Side-chain recognition of an archaeal heavy metal transporter by an antibody Fv

The target was an archaeal heavy metal transporter, or possibly one domain of it. The site comprised a helical surface and the neighboring strand and loop residues.

Target sequence: MSVLELSYICIKSFILLIRMVKIEIKTKGMHCTSCEILVKDSLMEAGVDKVEASYKSGIISVDFDENKISKEDIIKIIKLEGYEIE

Starting Fv: VH: EVQLEQSGAELMKPGASVKISCKATGYTYKKNEIEWIKQRPGHSLEWIGEIDIDDGDTYYNEKVKGKVTFTADASSNTAYMQLSSLTSEDSAVYYCARRDEDGVYWGQGTTLTVSS VL: DIELTQSPATLSVTPGDSVSLSCRASQSVRFLFHWYQQKSHESPRLLIKYANQLDSGIPSRFSGSGSGTDFTLSINSVETEDFGVYFCQQFLQPPTTFGGGTKLDIK

Backbone model:
Amino acid sequence: MSVLELSYICIKSFILLIRMVKIEIKTKGMHCTSCEILVKDSLMEAGVDKVEASYKSGIISVDFDENKISKEDIIKIIKLEGYEIE
Amino acid sequence: EVQLEQSGAELMKPGASVKISCKATGYTYKKNEIEWIKQRPGHSLEWIGEIDIDDGDTYYNEKVKGKVTFTADASSNTAYMQLSSLTSEDSAVYYCARRDEDGVYWGQGTTLTVSS
Amino acid sequence: DIELTQSPATLSVTPGDSVSLSCRASQSVRFLFHWYQQKSHESPRLLIKYANQLDSGIPSRFSGSGSGTDFTLSINSVETEDFGVYFCQQFLQPPTTFGGGTKLDIK
Repeated sequence: MSVLELSYICIKSFILLIRMVKIEIKTKGMHCTSCEILVKDSLMEAGVDKVEASYKSGIISVDFDENKISKEDIIKIIKLEGYEIE
Repeated sequence: EVQLEQSGAELMKPGASVKISCKATGYTYKKNEIEWIKQRPGHSLEWIGEIDIDDGDTYYNEKVKGKVTFTADASSNTAYMQLSSLTSEDSAVYYCARRDEDGVYWGQGTTLTVSS
Repeated sequence: DIELTQSPATLSVTPGDSVSLSCRASQSVRFLFHWYQQKSHESPRLLIKYANQLDSGIPSRFSGSGSGTDFTLSINSVETEDFGVYFCQQFLQPPTTFGGGTKLDIK
């Protein structure tokens, strides 16, 4: 295995790790714990790795792999549940 | 492990007021909300409303507005429900409950009897 | 308010029978729906959460199915400890509402 092949393997592994992302989205329109459950379920079904939601703060926190789902898709799901993005 | 311990049975006269307590034990990292539920003999369960013990936020069933007041003491992790202007229709077993993602935990119930 | 209609009101069975209890909502409650068992002079006990998930410590002879408006609680091979009243609950939106109950009696 050459030095170039080892360097390529290391770079490729590092690029894959960078694709894991955490975002926080401020929203408006959640009013109860059931709203949290529903949006969490919809996002988990779409393939995100982790979701936390608070109707009191309006913040939805999402951990996801950009190779599997985009930020734009996440926002679309939140809007389909009836919430506005601030 | 969450446990809810309610105050004891009450015998009251019409027109009086009563305060029922619900002490929560067991730690949670999430919401500290207590729900209150009424069950009259021969009737189903009726949701009264809820209170968040930590910030005092309340939500009442419209049917009980003016009858019921929720309060809480965060230091003792205790929720209270006060019923005012008691009538025979207030005779029931009153439960407190906590719903979280993992389940629903019920207190043992407090029997209220309102008798002339 | 979302109305829950349970049927039958009473069901008389012999231990070993298999039974199904029905609960119908007046509008969709999606999966925000629980089943409870209540025995005489006791608090309700959570049996099935989120329509179809068995709560911890509940025997596997209990199961739940359905979503939206039509829900079923099934008991495979009823045991003597299963007699009591069964309630359904929706918590999609306040006020949280319960069905009228199904009493499971010994024949």

HC and LC mark the antibody's heavy and light chains, each numbered sequentially; unprefixed residues belong to the target. All structures and binding changes were computed, and none was checked by experiment.

Initially, LC R30, LC F31 and LC L32 covered the hydrophobic pair I37 and L38, while HC D52, HC D55 and HC D57 formed salt bridges with K56. Each variant was compared with its parent, the best design up to that point.

LC F31K was predicted to bind more weakly. The phenyl ring had rested against I37, L38 and D41, whereas the lysine variant could not be reliably docked. Despite the nearby acid, a flexible cation was probably a poor cover for this largely nonpolar patch.

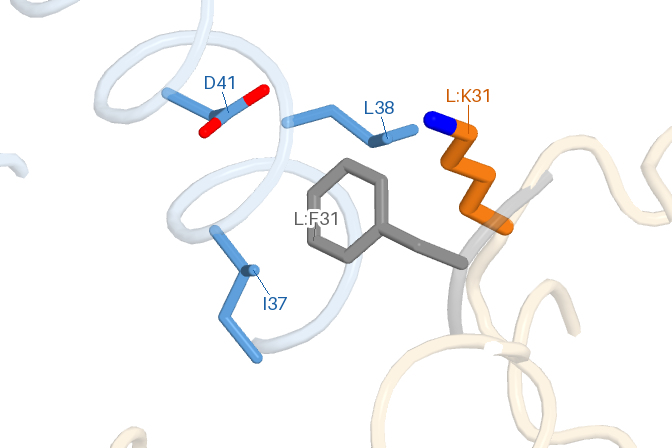
LC F31K near I37, L38 and D41, with the old side chain gray, the new one orange and target residues blue. The close-ups each come from a single predicted structure, whose polar contacts are dashed; only those that persist from model to model count as bonds in the text.

HC K31H was expected to enhance affinity and became the parent. The lysine's salt bridge to E36 gave way to a hydrogen bond, and the imidazole packed against T33 and Y55. Neighboring HC K30 now paired with E36 and hydrogen-bonded to the A53 backbone. Histidine apparently added ring packing while satisfying the acid.

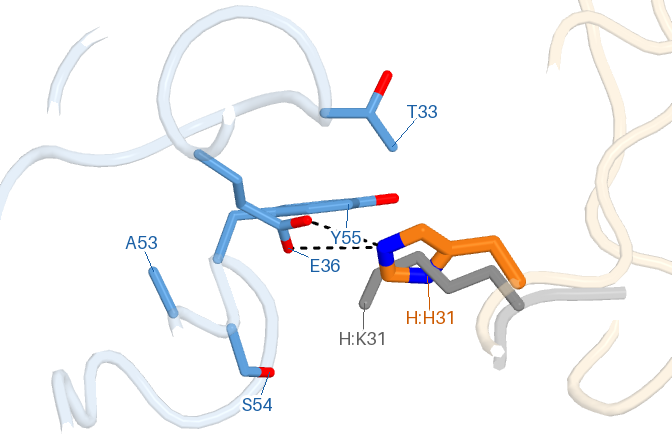
HC K31H with T33, E36, A53, S54 and Y55.

The combination of HC D55Y, LC R30E and LC L32S was predicted to be severely damaging. It removed a salt-bridge partner of K56, reversed the charge facing E81 and shrank a leucine that had contacted S34, I37 and L38. No dependable binding geometry emerged, and the responsibility could not be apportioned.

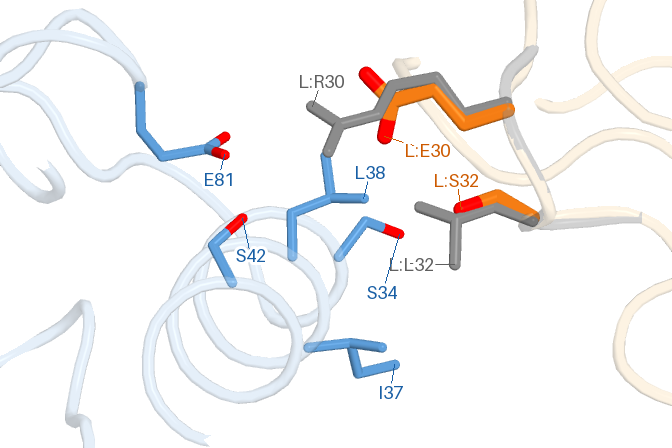
LC L32S and LC R30E, laid onto the parent's pose, with S34, I37, L38, S42 and E81.

HC D55E was inferior by the score. Glutamate kept the salt bridge and also packed against K56, while HC H31 shifted its contact from T33 to K56. These contacts did not clearly explain the decline, although the longer side chain may have fitted the acidic cluster less well.

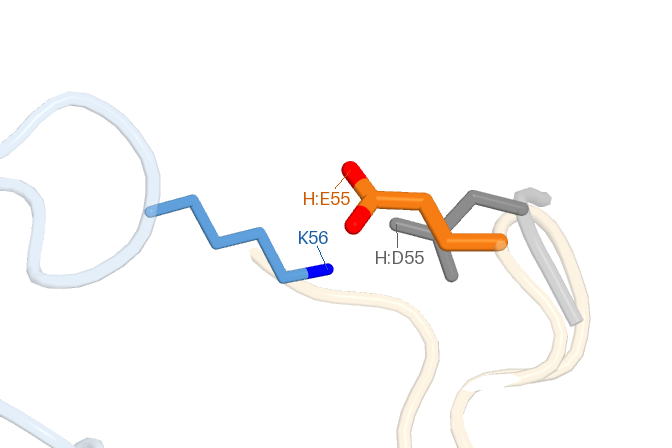
HC D55E beside K56.

Together, LC L32W, LC F91S and LC L92T were expected to reduce affinity sharply. In the parent, LC L32 had packed on the helix, the LC F91 backbone had hydrogen-bonded to S34, and LC L92 had grazed C32, S34 and L38. The variant had no credible pose, perhaps because the combined size changes spoiled this fit.

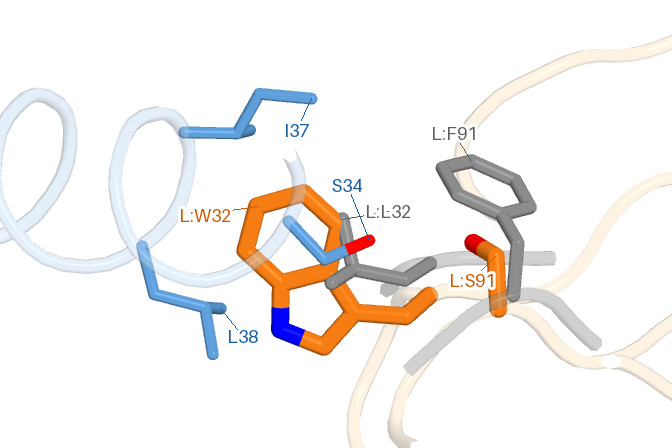
LC L32W and LC F91S, superimposed on the parent's pose, with S34, I37 and L38.

LC F31V was predicted to bind much more weakly. Valine kept none of the ring's contacts with I37, L38 and D41; HC H31 also left T33, and new packing of LC L92 on L38 did not compensate. Taken with the lysine result, this suggested that the position needed both reach and a broad nonpolar face.

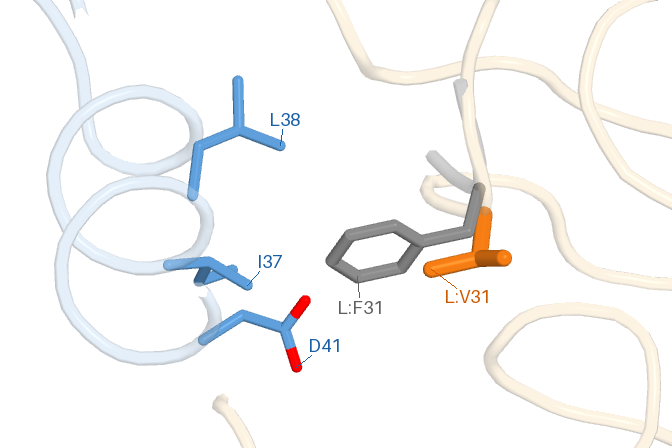
LC F31V with I37, L38 and D41.

A loss of affinity was expected for HC D55W. The indole lay against K56 but gave up the salt bridge. Since glutamate had also fallen short, the preference seemed to be for a charge on a short side chain.

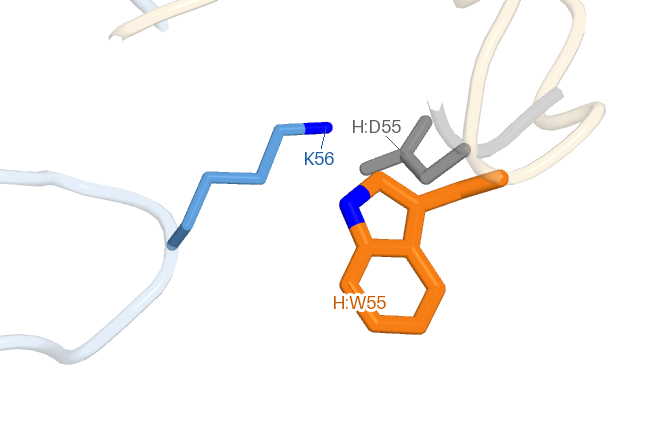
HC D55W beside K56.

HC D102Y was superior by the score and was carried forward. Neither residue touched the target consistently. However, HC E101 gained packing on I37, and HC H31 exchanged T33 for K56. The benefit was presumably indirect, through the shape of CDR-H3 or the removal of a negative charge near an acid-rich surface.

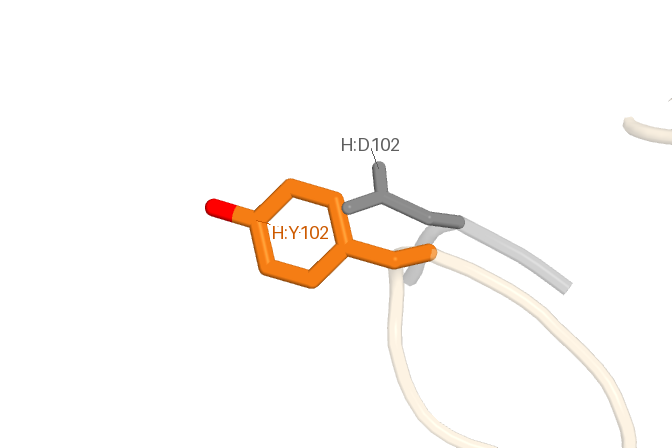
HC D102Y, with no target residue close enough to be drawn.

Combining HC H31S, LC L32A and LC Y50I was predicted to be highly damaging, and no reliable complex was obtained. The histidine had engaged E36, Y55 and K56, the leucine S34, I37 and L38, and the tyrosine I37. All the replacements were smaller, so packing was probably lost from both chains at once.

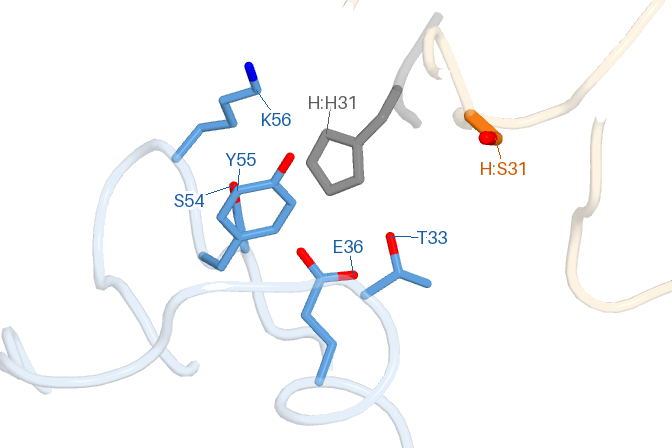
HC H31S, placed on the parent's pose, with T33, E36, S54, Y55 and K56.

The variant carrying HC K30R, LC Y50R and LC F91Y was far inferior by the score. HC R30 retained the bonds to E52 and A53 and reached S54, but lost the E36 salt bridge. LC R50 only brushed I37, while LC Y91 preserved the backbone bond to S34. Packing of HC H31 on E36 and HC E101 on I37 also disappeared. The cost could not be assigned to any one substitution.

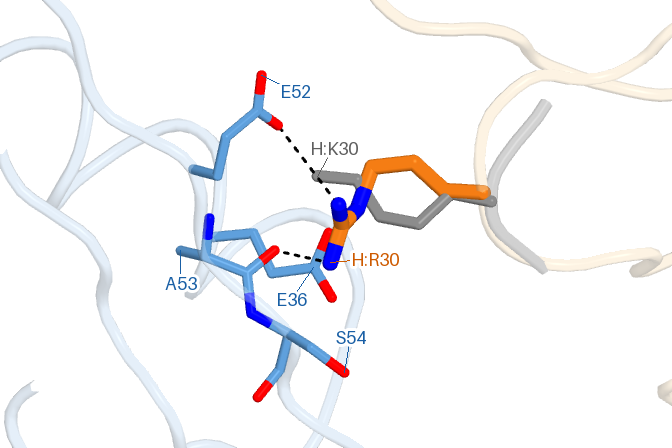
HC K30R with E36, E52, A53 and S54.

HC H31N was expected to reduce affinity greatly. Asparagine merely grazed T33, reproducing neither the hydrogen bond to E36 nor the packing on E36, Y55 and K56. The HC D57 salt bridge to K56 and the HC E101 contact with I37 were lost too. A small amide apparently could not stand in for the ring.

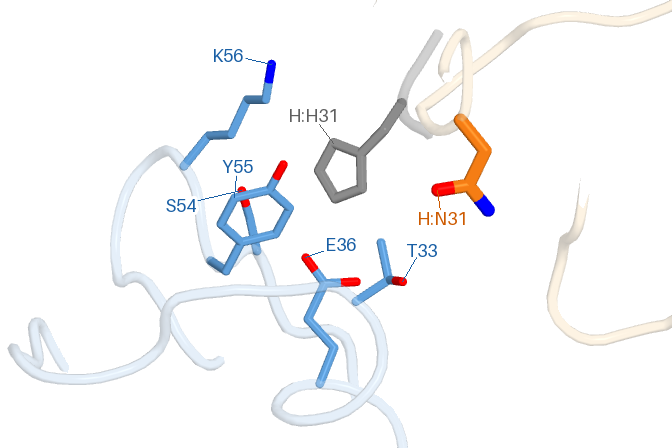
HC H31N with T33, E36, S54, Y55 and K56.

HC E33L, HC G103S and LC P94F were jointly predicted to be advantageous, giving the next parent. HC L33 surrendered the glutamate's hydrogen bonds to T33 and Y55 and made only marginal contact with them. Position HC 103 stayed clear of the target, whereas LC F94 packed on C32, which proline had not steadily reached. HC H31 returned from K56 to T33, and HC E101 left I37. Covering the cysteine or removing an acid from the interface may have helped, but neither was tested alone.

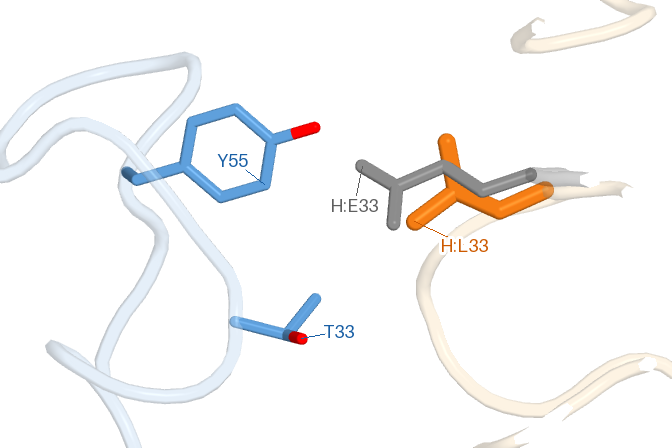
HC E33L with T33 and Y55.

Weaker binding was predicted for LC Y50L. Tyrosine had packed on I37, but leucine made no lasting target contact, probably because it was too short.

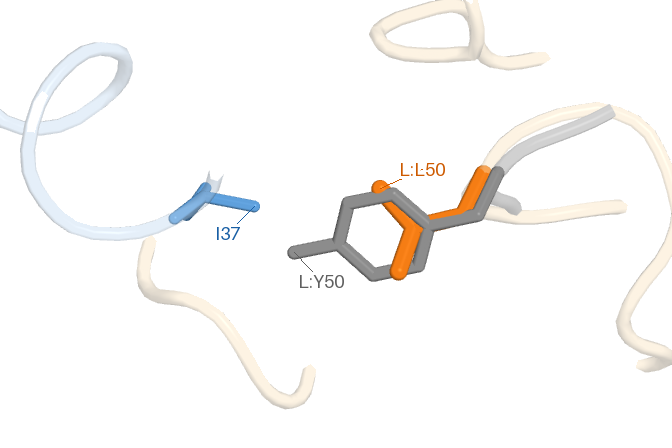
LC Y50L near I37.

The reversion HC H31K was markedly inferior by the score. Lysine formed a salt bridge with E36 and touched Y55, but lacked the histidine's packing on T33 and E36. Again, the ring's fit appeared to outweigh a full charge pair.

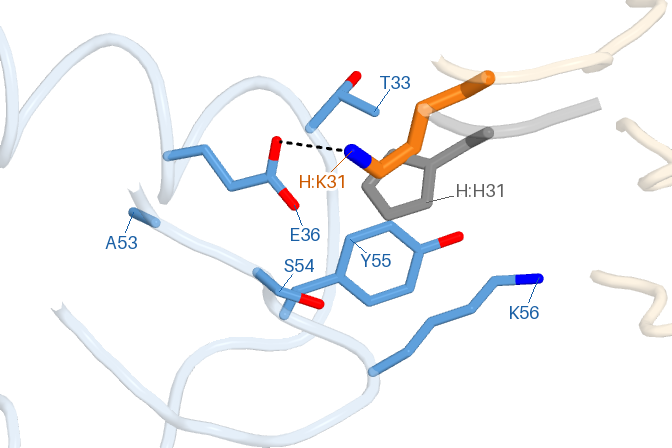
HC H31K with T33, E36, A53, S54, Y55 and K56.

HC K30T was expected to lower affinity. Lysine had bridged E36 and E52, packed on E52 and hydrogen-bonded to the A53 backbone. Short, neutral threonine did none of this, and an added HC H31 contact with K56 did not make up the difference.

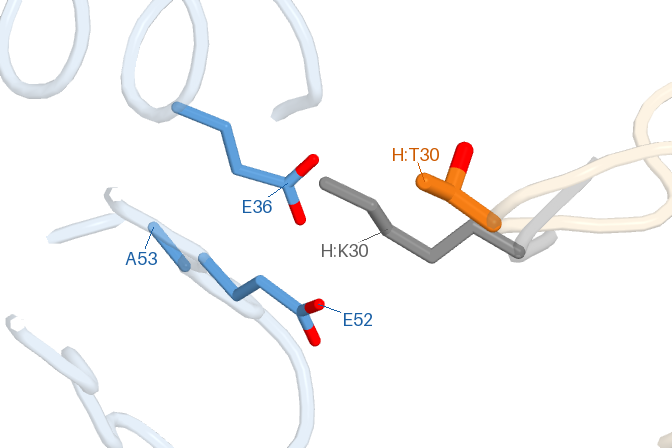
HC K30T with E36, E52 and A53.

LC Y50V was predicted to bind more weakly. Like leucine, valine lost the contact with I37. HC Y102 now packed there instead, evidently without replacing the original tyrosine's contribution.

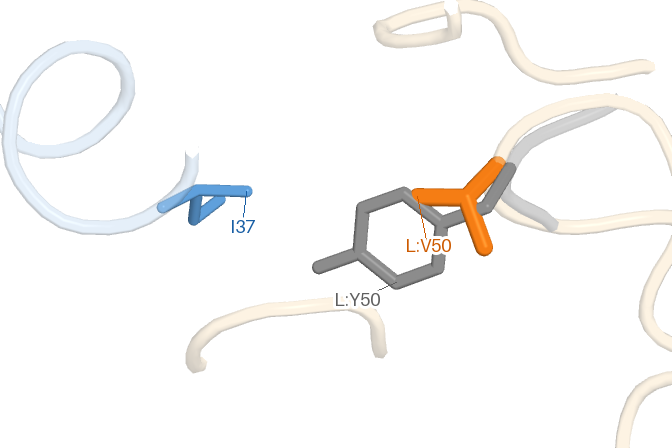
LC Y50V near I37.

HC E50D, HC D57S and LC Y50R together were predicted to be strongly damaging. HC D50 lost the glutamate's slight contact with Y55, HC S57 reduced a salt bridge with K56 to a hydrogen bond, and LC R50 still packed on I37. Weaker charge pairing and a cation beside a hydrophobic residue were both plausible causes.

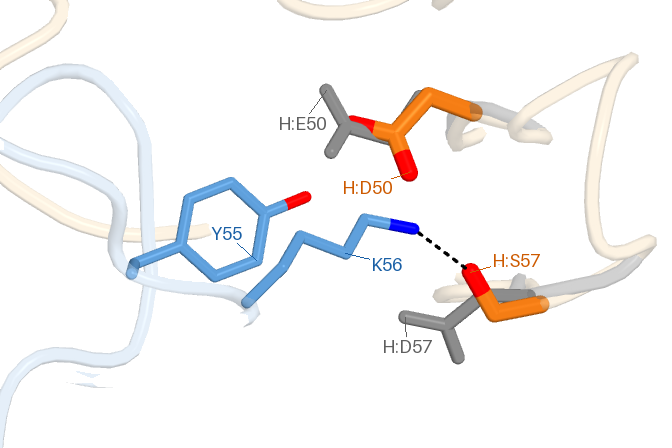
HC D57S and HC E50D with Y55 and K56.

The best design overall carried HC K31H, HC E33L, HC D102Y, HC G103S and LC P94F. It was far superior to the starting Fv by the score, and its interface was modelled with confidence.

Final Fv: VH: EVQLEQSGAELMKPGASVKISCKATGYTYKHNLIEWIKQRPGHSLEWIGEIDIDDGDTYYNEKVKGKVTFTADASSNTAYMQLSSLTSEDSAVYYCARRDEYSVYWGQGTTLTVSS VL: DIELTQSPATLSVTPGDSVSLSCRASQSVRFLFHWYQQKSHESPRLLIKYANQLDSGIPSRFSGSGSGTDFTLSINSVETEDFGVYFCQQFLQFPTTFGGGTKLDIK

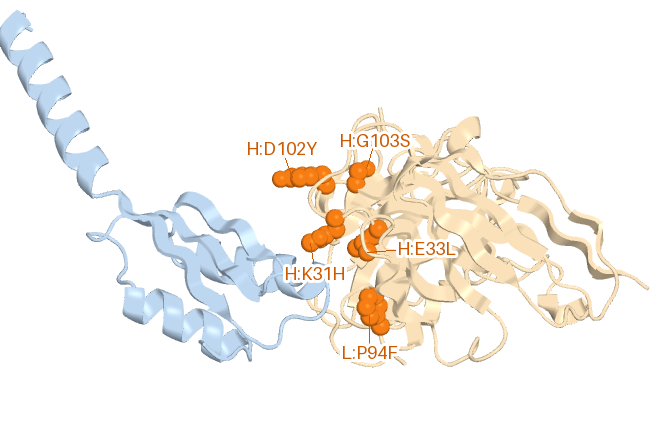
The final complex, with the target pale blue, the binder pale orange and side chains that differ from the start as orange spheres.

For this target, the predictions favored aromatic and aliphatic cover over I37 and L38, supplied by LC F31, LC Y50 and LC L32. They favored a compact, hydrogen-bonding ring at HC 31 against T33, E36 and Y55, a lysine at HC 30 spanning E36 and E52, and aspartates at HC 52, 55 and 57 around K56. HC E101 with K40, LC R30 with E81, and the LC F91 backbone with S34 completed the main polar pairings. Tyrosine at HC 102 appeared to help indirectly, while LC F94 against C32 was supported only as part of a combination. The changes to avoid were replacing the rings at HC 31, LC 31 or LC 50 with smaller or flexible side chains, shortening HC K30, and enlarging HC D55, even with its charge preserved.